# Designing a Nanobody Against a Flavodoxin

The target was a flavodoxin from Coriobacteriia, one of a family of small, flavin-containing electron carriers. The site lay mostly in loops, where acidic residues mixed with glycines, aromatic rings and small polar side chains.

Target sequence: MSKVAIVYWSGTGNTEAMADLFEEGVTNAGGEASLIQCSNFSSSDVSDYDAFAFGCPAMGDEELEDTEFEPMYDEVEPALDGKKVVLFGSYDWNNGEWMEYWEQRAEEAGVNVVGTVIAKDYPDDEAAEQCKQAAASLV

The binder was a 116-residue nanobody (VHH), starting from this sequence: QLQLVESGGGLVQAGGSLRLSCTASGSTYKMGWFRQGPGKEREFVAYINVKNDHTYYADSVKGRFTISRDNAKNTLYLQMNSLKSEDTAVYYCAARPGRFVIETVWGKGTRVTVSS

Structure prediction before any mutation:
Amino acid sequence: MSKVAIVYWSGTGNTEAMADLFEEGVTNAGGEASLIQCSNFSSSDVSDYDAFAFGCPAMGDEELEDTEFEPMYDEVEPALDGKKVVLFGSYDWNNGEWMEYWEQRAEEAGVNVVGTVIAKDYPDDEAAEQCKQAAASLV
Amino acid sequence: QLQLVESGGGLVQAGGSLRLSCTASGSTYKMGWFRQGPGKEREFVAYINVKNDHTYYADSVKGRFTISRDNAKNTLYLQMNSLKSEDTAVYYCAARPGRFVIETVWGKGTRVTVSS
């Protein structure tokens, strides 16, 4: 049974709603999901899981959340070399450029990014389906 | 109870310039401008991140409009140059009061009319 860590930060709840959909998608695909706020995750936890979903909303056009998520992610990213990862998050006023930057840095670090999912504001039905499908790819 | 008050709208000839202002009554996380043209939905124009002053523009205004702010006056500006008739709209100031606030606060709008 694939063990999948779903590690996230959320300010207004939109990215948290996406994380919940990822948990559903992993479970529906027959995996074991762990839903983890980023403050409870570190590089020492990486070996406990087979695959990962990381979630962070847009904080600017290229920025991750810088008080909790980015410090965790900077520590963890080197340990993700070769691991299957999906990246996800919500945005509001602009077009999701933070996800393009994030995907690029992860790939340069050797992370096997197998998908990204973005949603404008609260995830609608289409975004919800994309979350669940991306989550299934981690199983 | 954040309030936003826009000013600076008016009638201007095509090719001309206009500067909009928006004064905020309290703290903001990010501020921006949206507009609604005749028969159109409200659309994004530009925003500025209050923390790092990073700016972002819709493709339709890139190179012609400049967003800026004066932190001491808690005031947002939109400098609009090379105006076109397509820029005719009610321009709305928008703000998010904080990182954990889900609602966007809107001003009442200021009308810009670009005549040919």

All structures and outcomes were computed rather than measured, each effect resting on how a prediction model scored the interface. Each candidate was made from, and compared with, the working design, meaning the best so far. Mutations were always in the binder, and numbering is sequential along each chain, not by an antibody scheme.

## 1. Gly32Pro and Ile102Asn

The starting design had no reliable pose on the target, so neither Gly32 nor Ile102 had known partners. With proline and asparagine in their places, the candidate came out behind in the prediction. Its pose was also uncertain, leaving no contacts to explain the loss, and it was dropped.

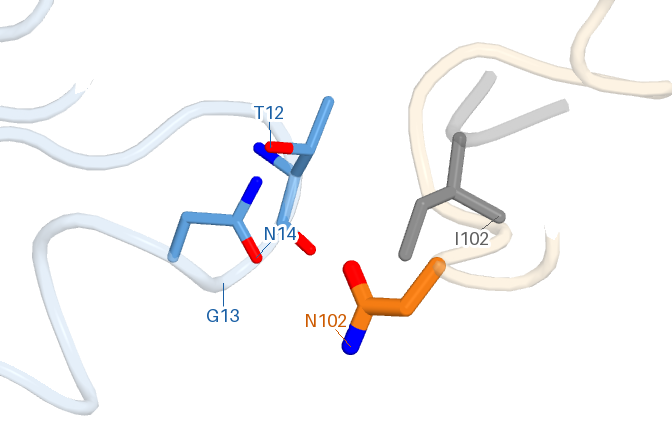
Ile102Asn near target Thr12, Gly13 and Asn14, with the old side chain gray, the new one orange and target residues blue. Throughout, dashed lines are the polar contacts of just the one model drawn; a bond that most other predictions lack is treated as absent in the text.

## 2. Gly32Leu and Arg99Lys

Gly32 became leucine, and Arg99, likewise without assignable contacts, became lysine. This pair was inferior by the score. The binder still could not be placed with confidence, so the cause was unclear, and the starting design stayed.

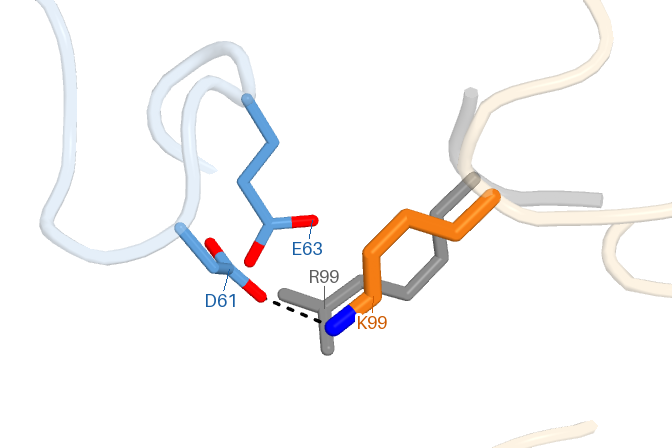
Arg99Lys near target Asp61 and Glu63, with the old binder overlaid on the new pose.

## 3. Arg99Glu and Phe100Tyr

These mutations reversed the charge at position 99 and added a hydroxyl to Phe100, both without established partners. Predicted affinity was essentially unchanged. No dependable pose emerged, and neither mutation was kept.

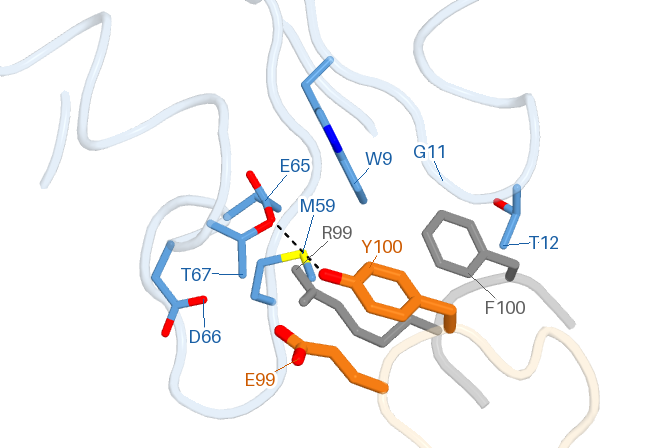
Arg99Glu and Phe100Tyr near target Trp9, Met59, Glu65 and Asp66.

## 4. Arg99Lys and Ile102Gln

In the still unplaced starting design, lysine again replaced Arg99, this time with glutamine replacing Ile102. The candidate came out ahead in the prediction and became the working design.

A confident pose appeared. Lys99 lay against target Trp9 and Met59, formed a salt bridge with Glu65 and hydrogen-bonded to Thr67, while Gln102 rested on target Thr12. Lys99 had not sufficed alongside Leu32, so glutamine may have helped, although neither mutation was tested alone.

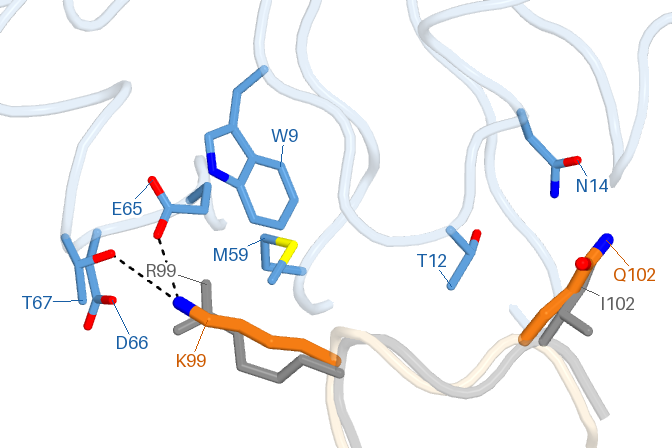
Arg99Lys and Ile102Gln near target Trp9, Thr12, Met59, Glu65 and Thr67.

## 5. Tyr56Lys and Thr104Met

Tyr56, changed here to lysine, had lain across target Asn94, Asn95 and Glu97, with a hydrogen bond to Asn95. Thr104, changed to methionine, had only grazed target Trp93. Predicted affinity was far lower, and the pair was discarded. The pose became uncertain again, perhaps because lysine could not replace the ring's broad surface, or because methionine crowded the tryptophan.

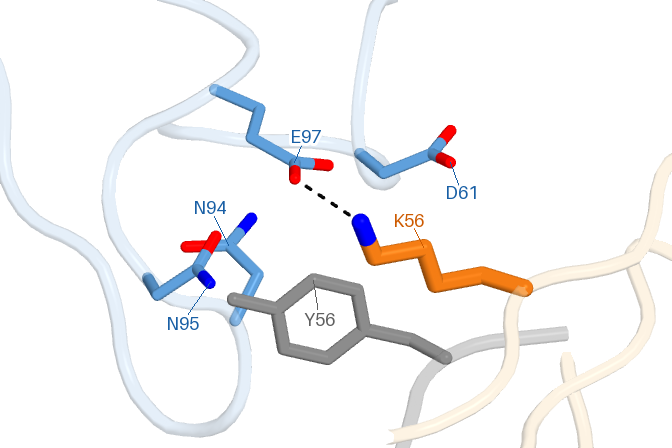
Tyr56Lys near target Asp61, Asn94, Asn95 and Glu97.

## 6. Asn49Ile and Phe100Tyr

Isoleucine replaced Asn49, which had brushed target Met59, Gly60 and Glu63, and tyrosine replaced Phe100, which had leaned on target Trp9 and Gly11. The result was superior by the score, and both mutations were carried forward.

In a shifted pose, Ile49 met target Asp61, while Tyr100 lay against target Asp66 and Thr67 and hydrogen-bonded to Asp66. Binder Tyr47 and Tyr56 gained hydrogen bonds to target Glu62 and the Asp61 backbone, respectively, though binder Lys30 lost a salt bridge to target Asp92. A hydroxyl suits a carboxylate, but Phe100Tyr had brought no gain in candidate 3, so any benefit probably depended on its neighbors.

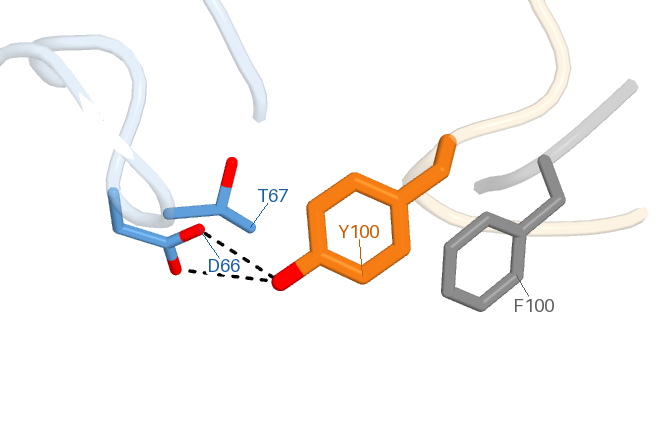
Phe100Tyr near target Asp66 and Thr67, with the old binder overlaid on the new pose.

## 7. Tyr29Phe and Tyr47Asn

Tyr29, which rested on target Gly60, became phenylalanine. Tyr47, which touched target Trp93 and hydrogen-bonded to Glu62, became asparagine. Predicted affinity was far higher, making this the working design.

Phe29 stayed on target Gly60. Asn47 gave up the Glu62 bond but fitted against target Trp93 and Asn94, hydrogen-bonding to the latter. Binder Lys99 also reached Gly60, while some contacts with target Asp61 were lost. The compact amide may have suited this loop better than a ring, though the two mutations' effects could not be separated.

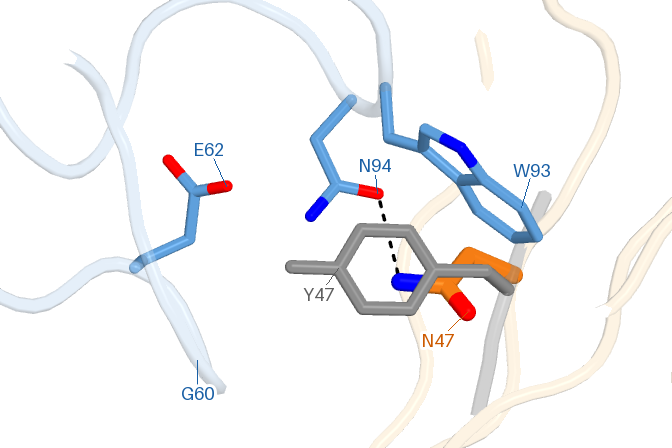
Tyr47Asn near target Gly60, Glu62, Trp93 and Asn94.

## 8. Lys30Ala and Thr104Asp

Lys30 and Thr104 both touched target Trp93, the threonine also through a hydrogen bond. Changing them to alanine and aspartate left the candidate far behind in the prediction, and it was set aside. Those contacts survived, but Asp104 sat close to target Asp92, suggesting repulsion between like charges. Binder His54 and Tyr56 also lost their hydrogen bonds to target Asp61.

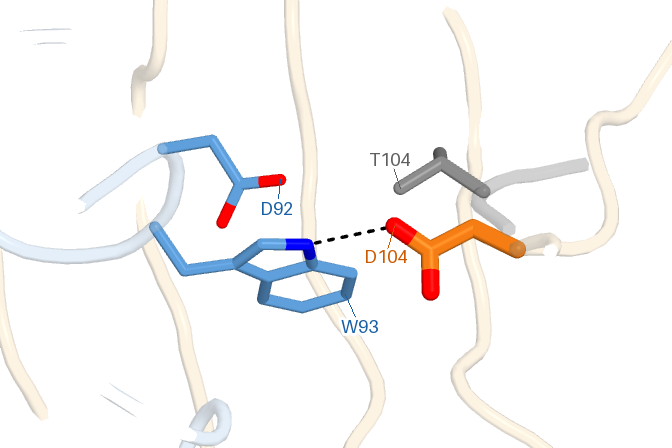
Thr104Asp near target Asp92 and Trp93.

## 9. Arg96Gln and Tyr100Met

Glutamine replaced Arg96, which formed a salt bridge with target Asp92 and lay along Trp93. Methionine replaced Tyr100, the partner of target Asp66 and Thr67. By the score this candidate was greatly inferior, and it was not kept.

The pose moved. Gln96 still touched Trp93 but offered Asp92 only a hydrogen bond, and Met100 found no stable partner. Weakening two links to acidic residues at once probably accounted for the decline.

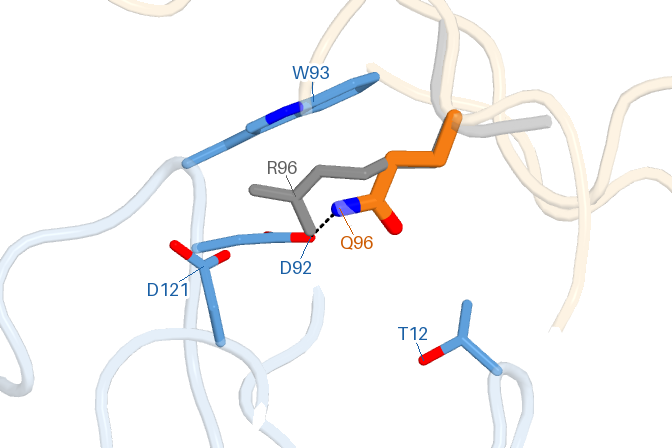
Arg96Gln near target Asp92 and Trp93, with the old binder overlaid on the new pose.

## 10. Ile49Asp and Tyr100Arg

Ile49, against target Asp61, became aspartate, and Tyr100, hydrogen-bonded to target Asp66, became arginine. Much lower predicted affinity followed, so the working design stood. Arg100 made a salt bridge with Asp66, but Asp49 put a negative charge beside Asp61, which lost its hydrogen bonds from binder His54 and Tyr56. Repulsion, loss of the tyrosine ring, or both may have outweighed the new bridge.

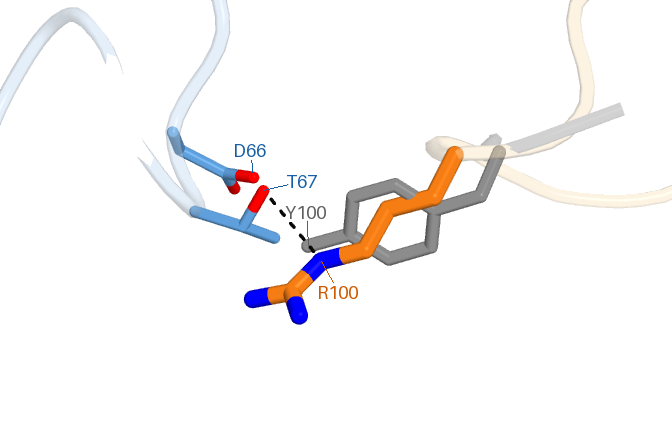
Tyr100Arg near target Asp66 and Thr67.

## 11. Gln102Tyr and Thr104Asp

Tyrosine replaced Gln102, which touched target Gly11 and Thr12 and hydrogen-bonded to the Thr12 backbone. Aspartate again replaced Thr104 beside target Trp93. The pair came out far behind in the prediction and was dropped.

Tyr102 kept the packing but not the backbone bond, and Asp104 once more approached target Asp92. Two large losses sharing Thr104Asp strengthened the case for repulsion, without clearing the accompanying mutations.

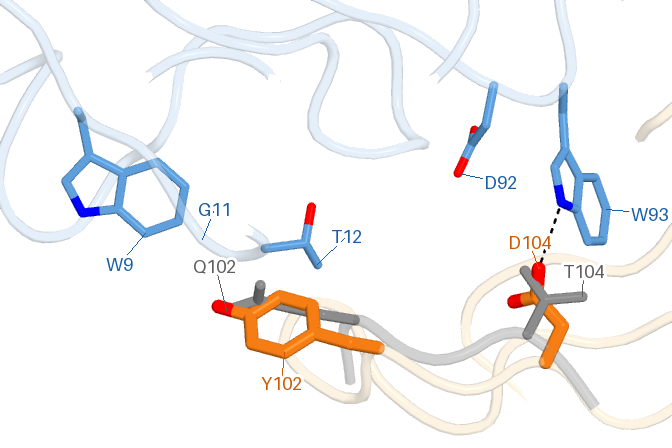
Gln102Tyr and Thr104Asp near target Gly11, Thr12, Asp92 and Trp93.

## 12. Ile49Lys and Ala95Phe

Ile49, next to target Asp61, became lysine, while Ala95, in marginal contact with target Trp93, became phenylalanine. The candidate proved far inferior by the score and was discarded. Lys49 gained a salt bridge with Asp61 and Phe95 still only skimmed Trp93, so the contacts did not explain the result. The large ring may have fitted poorly within the binder itself.

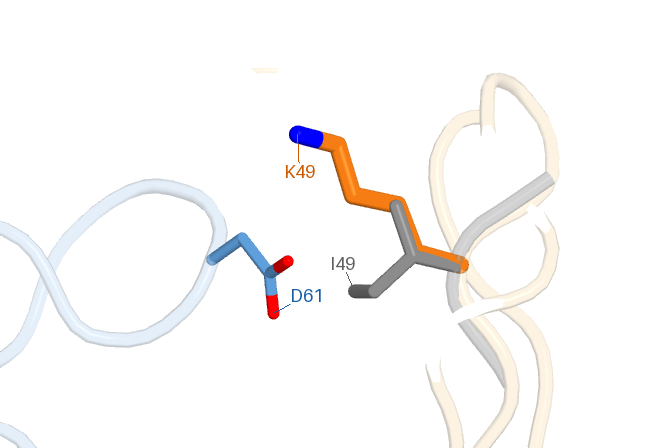
Ile49Lys near target Asp61.

## 13. Asn52Thr and His54Arg

Threonine replaced Asn52, which lightly touched target Asp61, and arginine replaced His54, which hydrogen-bonded to it. The prediction put this candidate about level with the working design, which was retained. Both new residues merely brushed Asp61, suggesting that the histidine's hydrogen bond was dispensable.

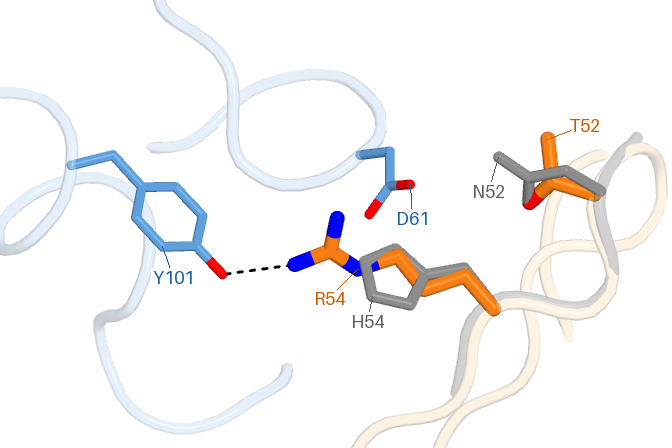
His54Arg and Asn52Thr near target Asp61 and Tyr101.

## 14. Phe29Leu and Tyr100Phe

Phe29, on target Gly60, became leucine, and Tyr100, bonded to target Asp66, reverted to phenylalanine. Predicted affinity fell sharply, and neither mutation was kept.

The binder shifted, with Leu29 against target Asp61 and Phe100 against target Trp9, Met59 and Glu65. Binder Asn47 and Ile49 lost their packing with target Asn94 and Asp61, respectively. The tyrosine hydroxyl may have helped hold the pose, though removing the ring at position 29 could also have mattered.

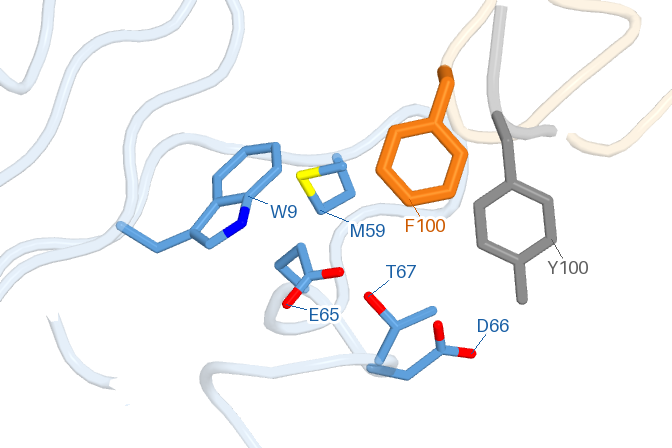
Tyr100Phe near target Trp9, Met59, Glu65, Asp66 and Thr67.

## 15. Lys30Ile and Ala94Val

Binder Lys30 and Ala94, both against target Trp93, became isoleucine and valine. This candidate finished far behind in the prediction and was rejected. No reliable pose remained, possibly because the branched side chains left too little room for the tryptophan.

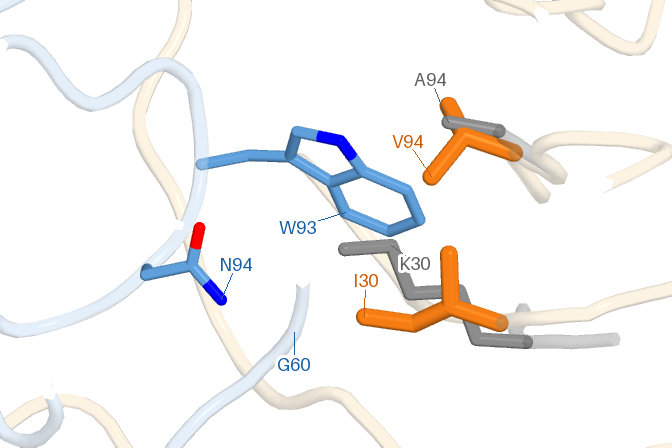
Lys30Ile and Ala94Val near target Gly60, Trp93 and Asn94.

## What the target wanted from a binder

Candidate 7 was the best overall, with far higher predicted affinity than the start. It carried Tyr29Phe, Tyr47Asn, Asn49Ile, Arg99Lys, Phe100Tyr and Ile102Gln.

Final sequence: QLQLVESGGGLVQAGGSLRLSCTASGSTFKMGWFRQGPGKEREFVANIIVKNDHTYYADSVKGRFTISRDNAKNTLYLQMNSLKSEDTAVYYCAARPGKYVQETVWGKGTRVTVSS

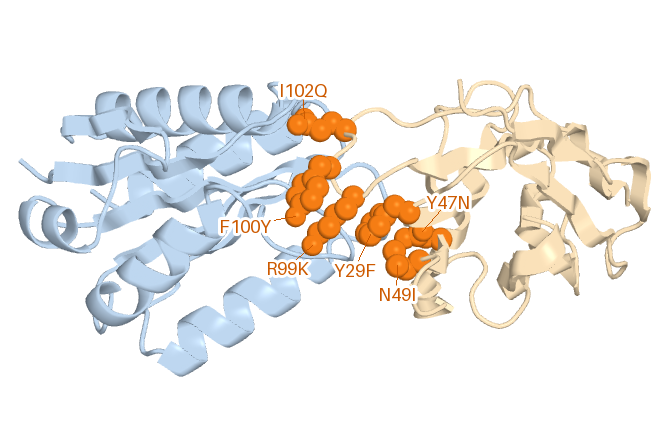
The final complex, with the target pale blue, the binder pale orange and side chains that differ from the start as orange spheres.

The modelled interface centered on target Trp93, surrounded by binder Lys30, Phe34, Asn47, Ala94, Arg96 and Thr104. Here the predictions favored a compact amide at 47, a small residue at 94, a small neutral hydrogen-bonding residue at 104, and arginine at 96 to pair with target Asp92.

Along the target's acidic loop, they favored phenylalanine at 29 against Gly60, isoleucine at 49 against Asp61, lysine at 99 bridging Glu63 and Asp66, and tyrosines at 56 and 100 hydrogen-bonding to Asp61 and Asp66. Glutamine at 102 added a bond to the target's Thr12 backbone, while positions 52 and 54 tolerated the changes tried.

Because mutations came in pairs, these preferences remained inferences. The predictions disfavored aspartate at 49 or 104 facing target acids, added bulk around Trp93, and removal of either hydrogen-bonding tyrosine. Nor was positive charge enough on this acidic surface: designs that kept Ile49 and Tyr100 were favored over those that gained salt bridges at those positions.